# Nanobody replacements against the molybdopterin synthase sulfur carrier subunit

The target is the molybdopterin synthase sulfur carrier subunit from Sulfobacillus.

Target sequence: MAQSPAPITVLFFSFAADRMNARQKTFDVDAPVSLGTFYEEWLKPQLHEPFSRWLFSVNQEWADADTPVKGGDEVAVIPPVSGG

Starting nanobody, numbered sequentially like the target: QVQLVESGGGSVQPGGSLRLSCVVSGYSILAFSIGWFRQVPGKGLEWVSGIRPSTGRTYYADSVKGRFTISQDNAKNTVYLQMNSLKPEDTAMYYCAALRLDPDYGELYLYWGKGTQVTVSS

Modelled complex:
């Protein structure tokens, strides 16, 4: 049995953490996927917001929908206005 | 305290150029990932470009690749966005943002400038 790749770790801040009822979750993906596709398939069902309502980082670098993500990556979901 | 100040916006004709500056005070840009975002009224923010000053690595949205160049001057604690071949759809308020995650505390530090307007029209 081949060993599974490391999961994607997602950090949720402020409003996003409230929606997820968690500050962090992990997700298993089989292959690299765009951040936009990752969001739509694994995050949007619970966050209930369009991709455009958030800012994202991947491995602590600013990112957009076309940025690839893979196992072992860290994704941050950041509200653009944290409440002042 | 950390502050970001954008400047360099203005009005140009299509095909023109502008250079935006983001001057950071209160902390070194080397501690952050610095990005440029833009917003048209009534629309969401659009990420444009990013730089990690500690490594010099740069990133661009597909809509600006080949036309925009992000750069840094560490001595001035400043990040620049050179915008060439400007189009009317580049018209927006442009903001710089500084991001730092502190993994020891799970904290996010996010700072915004107040923005500088870019208008591209005939």
């Amino acid at each position: 049995m081949a060993q599974s790749p490391a999961p994607i770790t997602v950090l949720f801040f402020s409003f996003a953490a409230d929606r997820m009822n968690a500050r962090q979750k992990t997700f298993d993906v089989d292959a690299p996927v765009s951040l936009g596709t990752f969001y739509e398939e694994w995050l949007k069902p619970q966050l209930h917001e369009p991709f455009s309502r958030w800012l994202f980082s991947v491995n602590q670098e600013w990112a957009d929908a076309d940025t690839p993500v893979k196992g072992g990556d860290e994704v941050a979901v950041i509200p653009p206005v944290s409440g002042g | 305290q950390v502050q970001l100040v954008e400047s360099g916006g203005g009005s140009v004709q299509p095909g023109g150029s502008l250079r935006l500056s983001c001057v950071v005070s209160g902390y070194s840009i080397l501690a952050f990932s610095i990005g440029w975002f833009r917003q048209v009224p009534g629309k969401g923010l659009e990420w444009v470009s990013g730089i990690r000053p500690s490594t010099g690595r740069t990133y661009y949205a597909d809509s600006v690749k080949g036309r925009f160049t992000i750069s840094q001057d560490n001595a001035k604690n400043t990040v620049y966005l050179q915008m060439n071949s400007l189009k009317p759809e580049d018209t927006a308020m442009y903001y710089c943002a500084a991001l730092r995650l502190d993994p020891d505390y799970g904290e996010l530090y996010l700072y915004w400038g107040k923005g500088t307007q870019v208008t591209v029209s005939s």

All structures and binding outcomes here are computed predictions, not laboratory measurements.

## G to S at position 106, L to T at position 110

The main point about these CDR3 replacements is that they weaken predicted binding. Binder L110 rests against target W62, whereas T110 only grazes target I78, V81 and G83. S106 loses glycine's faint contact with target F13. Binder Y105 newly reaches target L11 and E74, apparently without compensating, and the starting design remains the baseline.

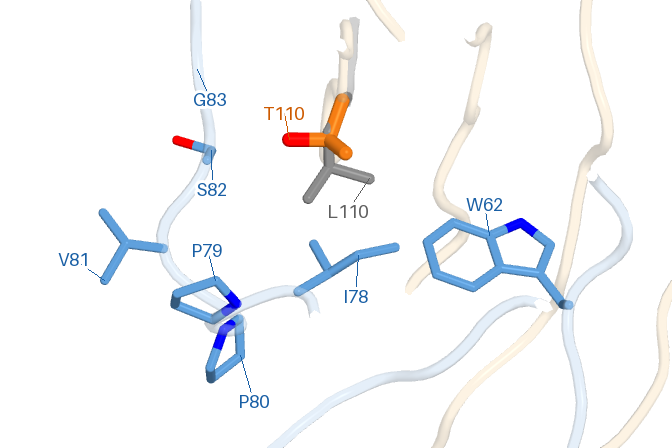
L to T at position 110, old side chain gray and new orange, with target residues including W62, I78 and V81 in blue. Throughout, dashed lines are the polar contacts of just the one model drawn; a bond that most other predictions lack is treated as absent in the text.

## L to G at position 101

Relative to the baseline, this replacement weakens the modelled association. Binder L101 lies against target F13 and Q60, while glycine merely brushes Q60. The pose shifts, and binder L99 and L108 leave target I78, suggesting that L101 helps seat CDR3.

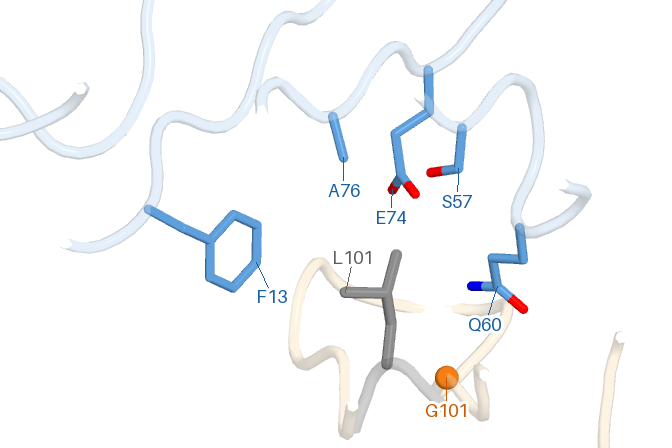
L to G at position 101, near target F13 and Q60.

## P to S at position 103, Y to R at position 105

Predicted target engagement improves with this pair, which enters the baseline. Binder P103 has no lasting contact, but S103 hydrogen-bonds to target Q60 and E74, polar partners well suited to a hydroxyl. The backbone of binder L101 also bonds to Q60. Position 105 makes no steady contact before or after, so serine is the likelier contributor, though it is not introduced alone.

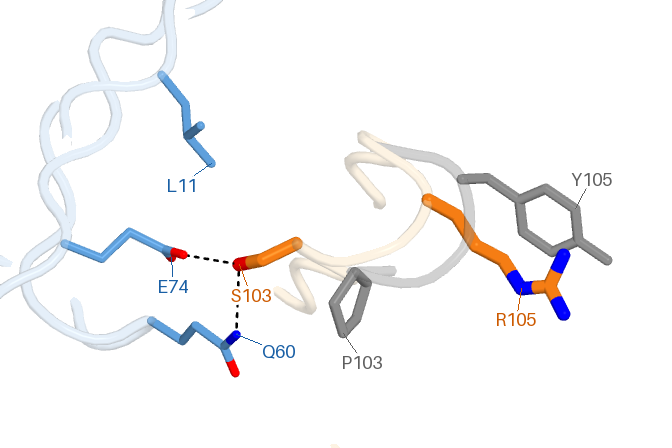
P to S at position 103 and Y to R at position 105, with target L11, Q60 and E74.

## A to L at position 97

The model estimates that this replacement boosts binding, and it is kept. Binder A97 already touches target W62, and L97 adds a hydrogen bond to it from its backbone. The larger nonpolar side chain may settle the base of CDR3 more snugly against the indole ring.

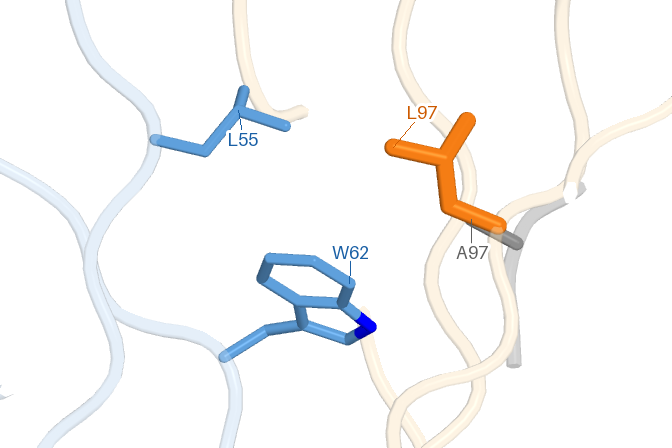
A to L at position 97, beside target L55 and W62.

## S to G at position 103

Modelling this replacement suggests poorer binding, so serine stays. Glycine loses the hydrogen bonds to target Q60 and E74, and binder L101 parts from target L11. This supports a role for the hydroxyl itself, beyond the removal of proline.

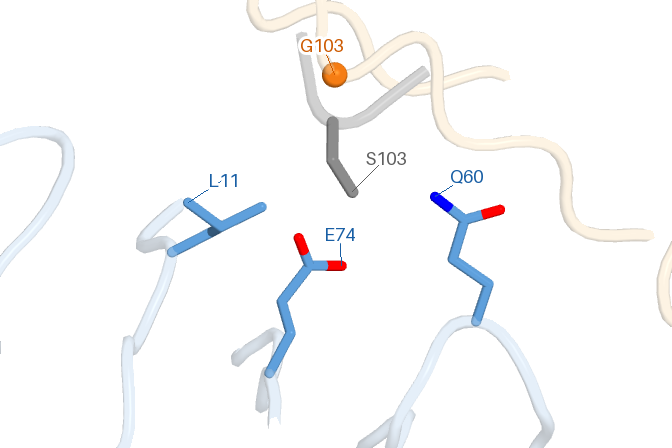
S to G at position 103, with target L11, Q60 and E74.

## G to L at position 35, L to T at position 97

What matters about this pair is that it greatly weakens the predicted interaction. In the baseline, binder G35 skims target W62 and L97 sits against it. The variant cannot be placed reliably, so contacts cannot explain the loss.

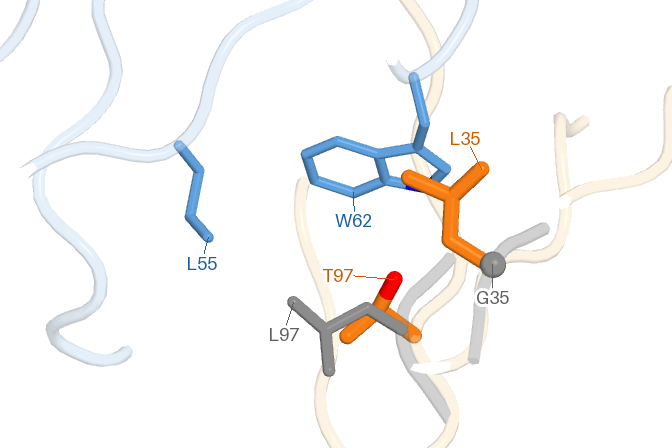
L to T at position 97 and G to L at position 35, laid onto the baseline pose beside target L55 and W62.

## G to R at position 35, L to S at position 101

Compared with the baseline, these replacements leave the computed association far weaker. The nanobody docks differently, with R35 forming a salt bridge to target D64. Binder position 101 trades target L11, F13 and Q60 for E61 and W62. Attractive new contacts need not make up for a lost arrangement.

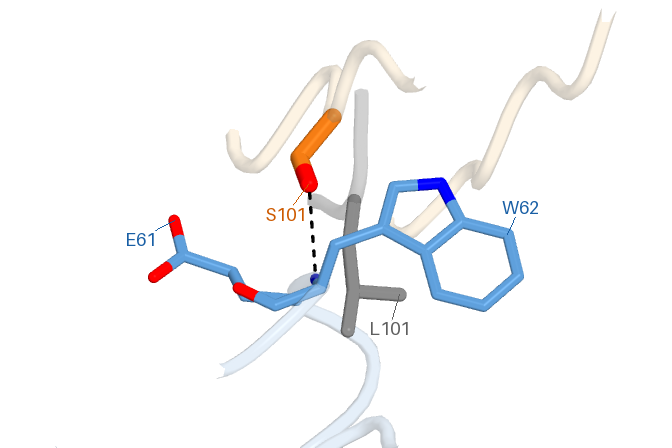
L to S at position 101, with the old binder laid onto the new pose near target E61 and W62.

## T to A at position 58, Y to K at position 59

The predicted effect of this CDR2 step is improved engagement, and both replacements carry forward. Binder Y59 hydrogen-bonds to target E61; K59 forms a salt bridge instead, and binder R57 gains one too. Together with binder R52, they surround the carboxylate with positive charge, a plausible source of the gain. Position 58 has no stable contact either way, though an indirect effect is possible.

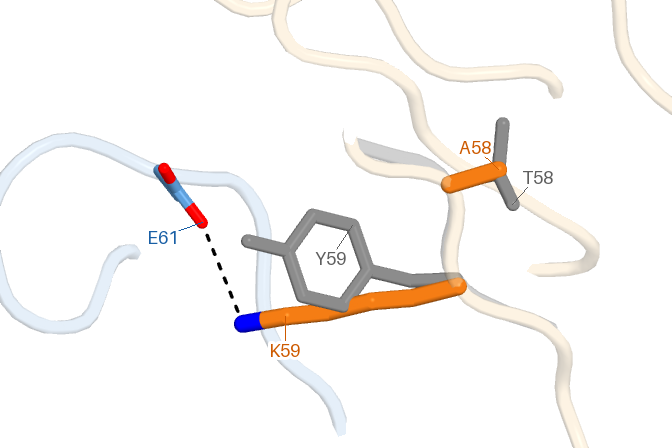
Y to K at position 59 and T to A at position 58, with target E61.

## S to E at position 33, L to S at position 101

By the model's estimate, this pair sharply diminishes binding. Binder E33 loses serine's hydrogen bonds with target W62 and puts a negative charge beside target E61, whose salt bridge to binder R52 disappears. S101 bonds to target Q60 but gives up L11 and F13. Repulsion and lost nonpolar contact may both contribute.

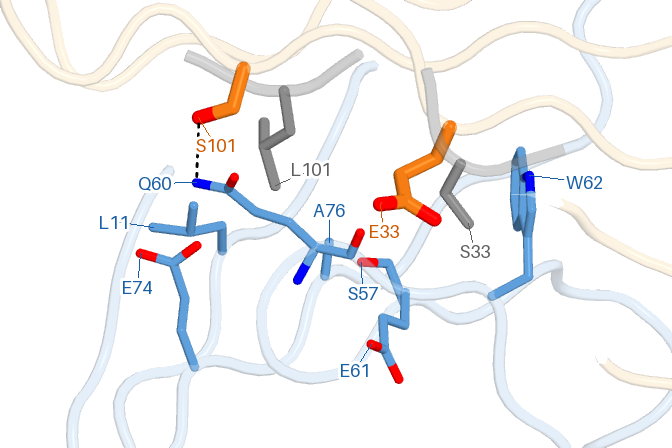
S to E at position 33 and L to S at position 101, near target L11, Q60, E61 and W62.

## L to S at position 99, L to I at position 101

The prediction for these replacements points to poorer binding. Binder S99 still touches target W62, but offers less nonpolar surface than leucine. I101 bonds to target Q60 through its backbone and lacks leucine's contact with L11 and F13. Shape may therefore matter as well as hydrophobicity, although the replacements are not separated.

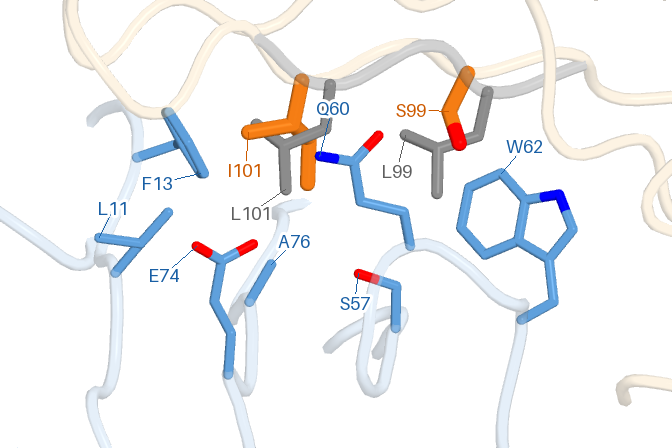
L to I at position 101 and L to S at position 99, near target L11, F13, Q60 and W62.

## S to F at position 33, L to Q at position 101

The thing to know about this pair is that it is expected to weaken the interaction greatly. Binder F33 spreads over target S57, Q60, E61 and W62 but loses serine's bond to the W62 backbone, and binder R52 loses its salt bridge. Q101 bonds to target Q60 while abandoning L11 and F13, which are poor partners for an amide.

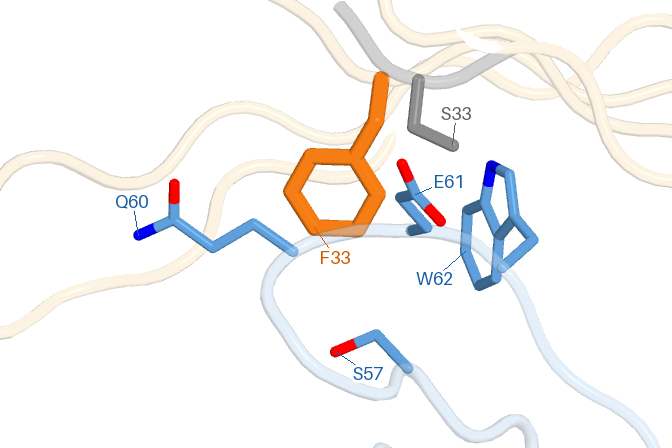
S to F at position 33, with target S57, Q60, E61 and W62.

## R to Y at position 57, L to R at position 110

Against the baseline, this step makes the modelled association much weaker. Binder Y57 loses arginine's salt bridge to target E61. R110 still meets target W62 and reaches I78 and the P79 backbone, but brings charge onto a largely nonpolar surface. Either replacement could be responsible.

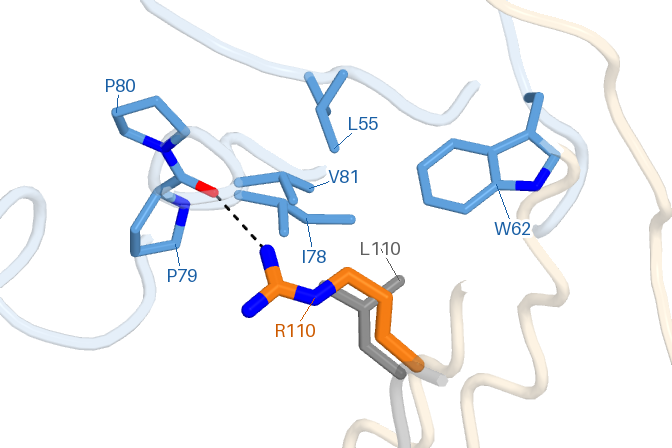
L to R at position 110, near target W62, I78 and P79.

## K to Y at position 59, L to A at position 97

Computed engagement falls with these reversions, so K59 and L97 stay. Binder Y59 touches target E61 and W62 but cannot form lysine's salt bridge, and the bridge from binder R52 also goes. A97 hardly reaches W62. The loss fits the earlier gains involving these positions.

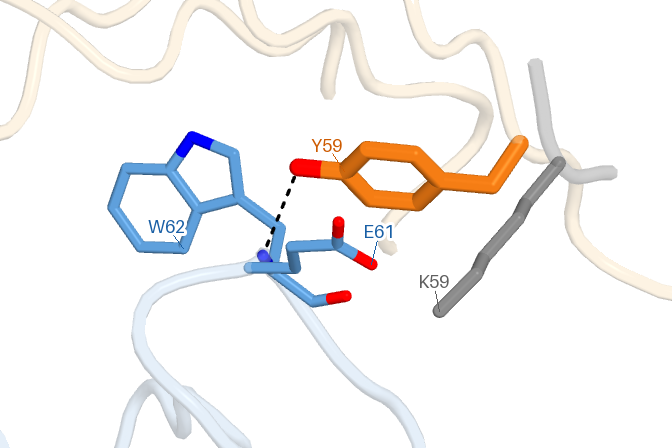
K to Y at position 59, beside target E61 and W62.

## G to E at position 35

The model estimates that this replacement severely reduces binding. Binder E35 presses on target W62, which glycine only skims. The pose shifts, and binder S33 loses its hydrogen bonds with W62. Since the leucine and arginine variants also fare badly, lack of room is a likelier explanation than negative charge alone.

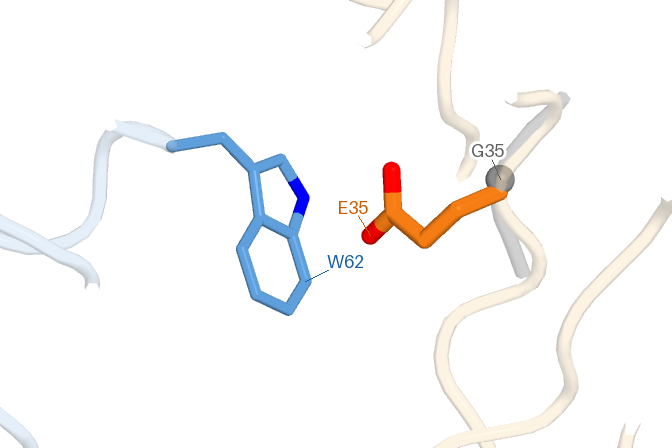
G to E at position 35, with the old binder laid onto the new pose beside target W62.

## L to E at position 97, L to Y at position 99

Modelling this pair suggests far poorer binding. Both binder leucines contact target W62 in the baseline. Charge and extra bulk may be unwelcome beside that ring, but no dependable pose emerges to show the cause.

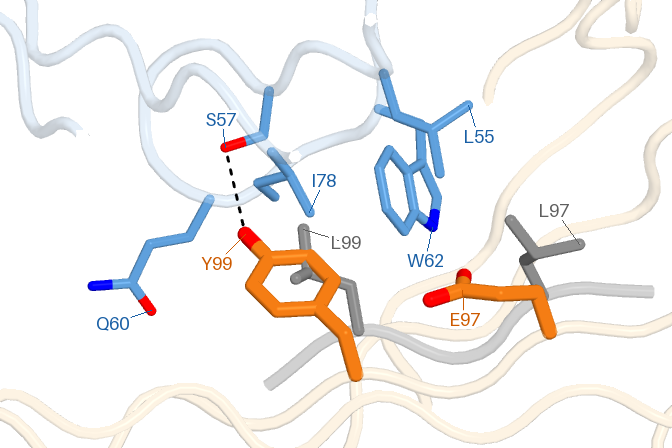
L to Y at position 99 and L to E at position 97, with target L55, W62 and I78.

## S to F at position 33, L to N at position 97

The upshot of this pair is that predicted binding stays about the same, and the baseline stands. Binder F33 lies against target E61 and W62 without serine's hydrogen bonds. N97 keeps contact with W62 and bonds to it through its side chain, while binder K59 gains a bond to the W62 backbone, possibly compensating. Tolerance of F33 here hints that Q101 is the larger problem in the earlier pairing.

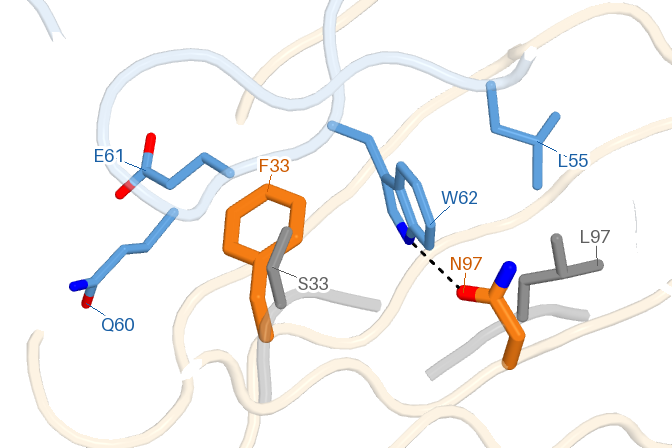
S to F at position 33 and L to N at position 97, with target L55, Q60, E61 and W62.

## The resulting design

The best design is predicted to bind far better than the start, with a confidently modelled interface. It carries T to A at position 58, Y to K at position 59, A to L at position 97, P to S at position 103 and Y to R at position 105.

Final sequence: QVQLVESGGGSVQPGGSLRLSCVVSGYSILAFSIGWFRQVPGKGLEWVSGIRPSTGRAKYADSVKGRFTISQDNAKNTVYLQMNSLKPEDTAMYYCLALRLDSDRGELYLYWGKGTQVTVSS

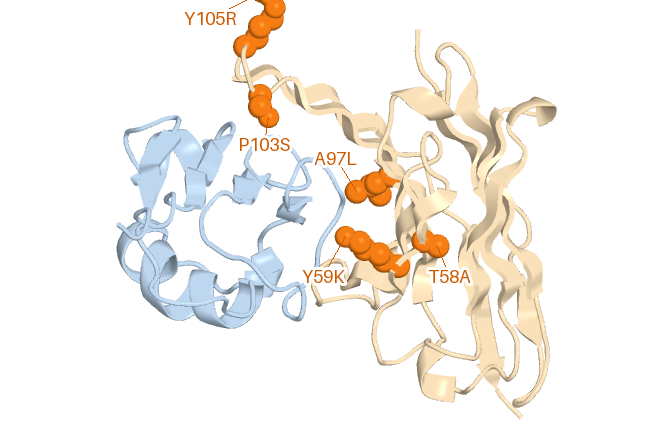
The final complex, with the target pale blue, the binder pale orange and side chains that differ from the start as orange spheres.

## What this target wants from a binder

The predictions favor nonpolar cover for target W62, supplied by binder F37, L97, L99 and L110, and leucine at position 101 against target L11 and F13. They also favor positive side chains at binder positions 52, 57 and 59 around target E61, and serine at 103 to bond with target Q60 and E74. Binder S33 suits the W62 backbone, though F33 paired with N97 is tolerated.

The predictions disfavor every replacement tried for binder G35 or L101, and removal of the hydroxyl at 103. On the less direct evidence of paired replacements, they also argue against acidic residues at 33 or 97 and against giving up leucine at 99 or 110.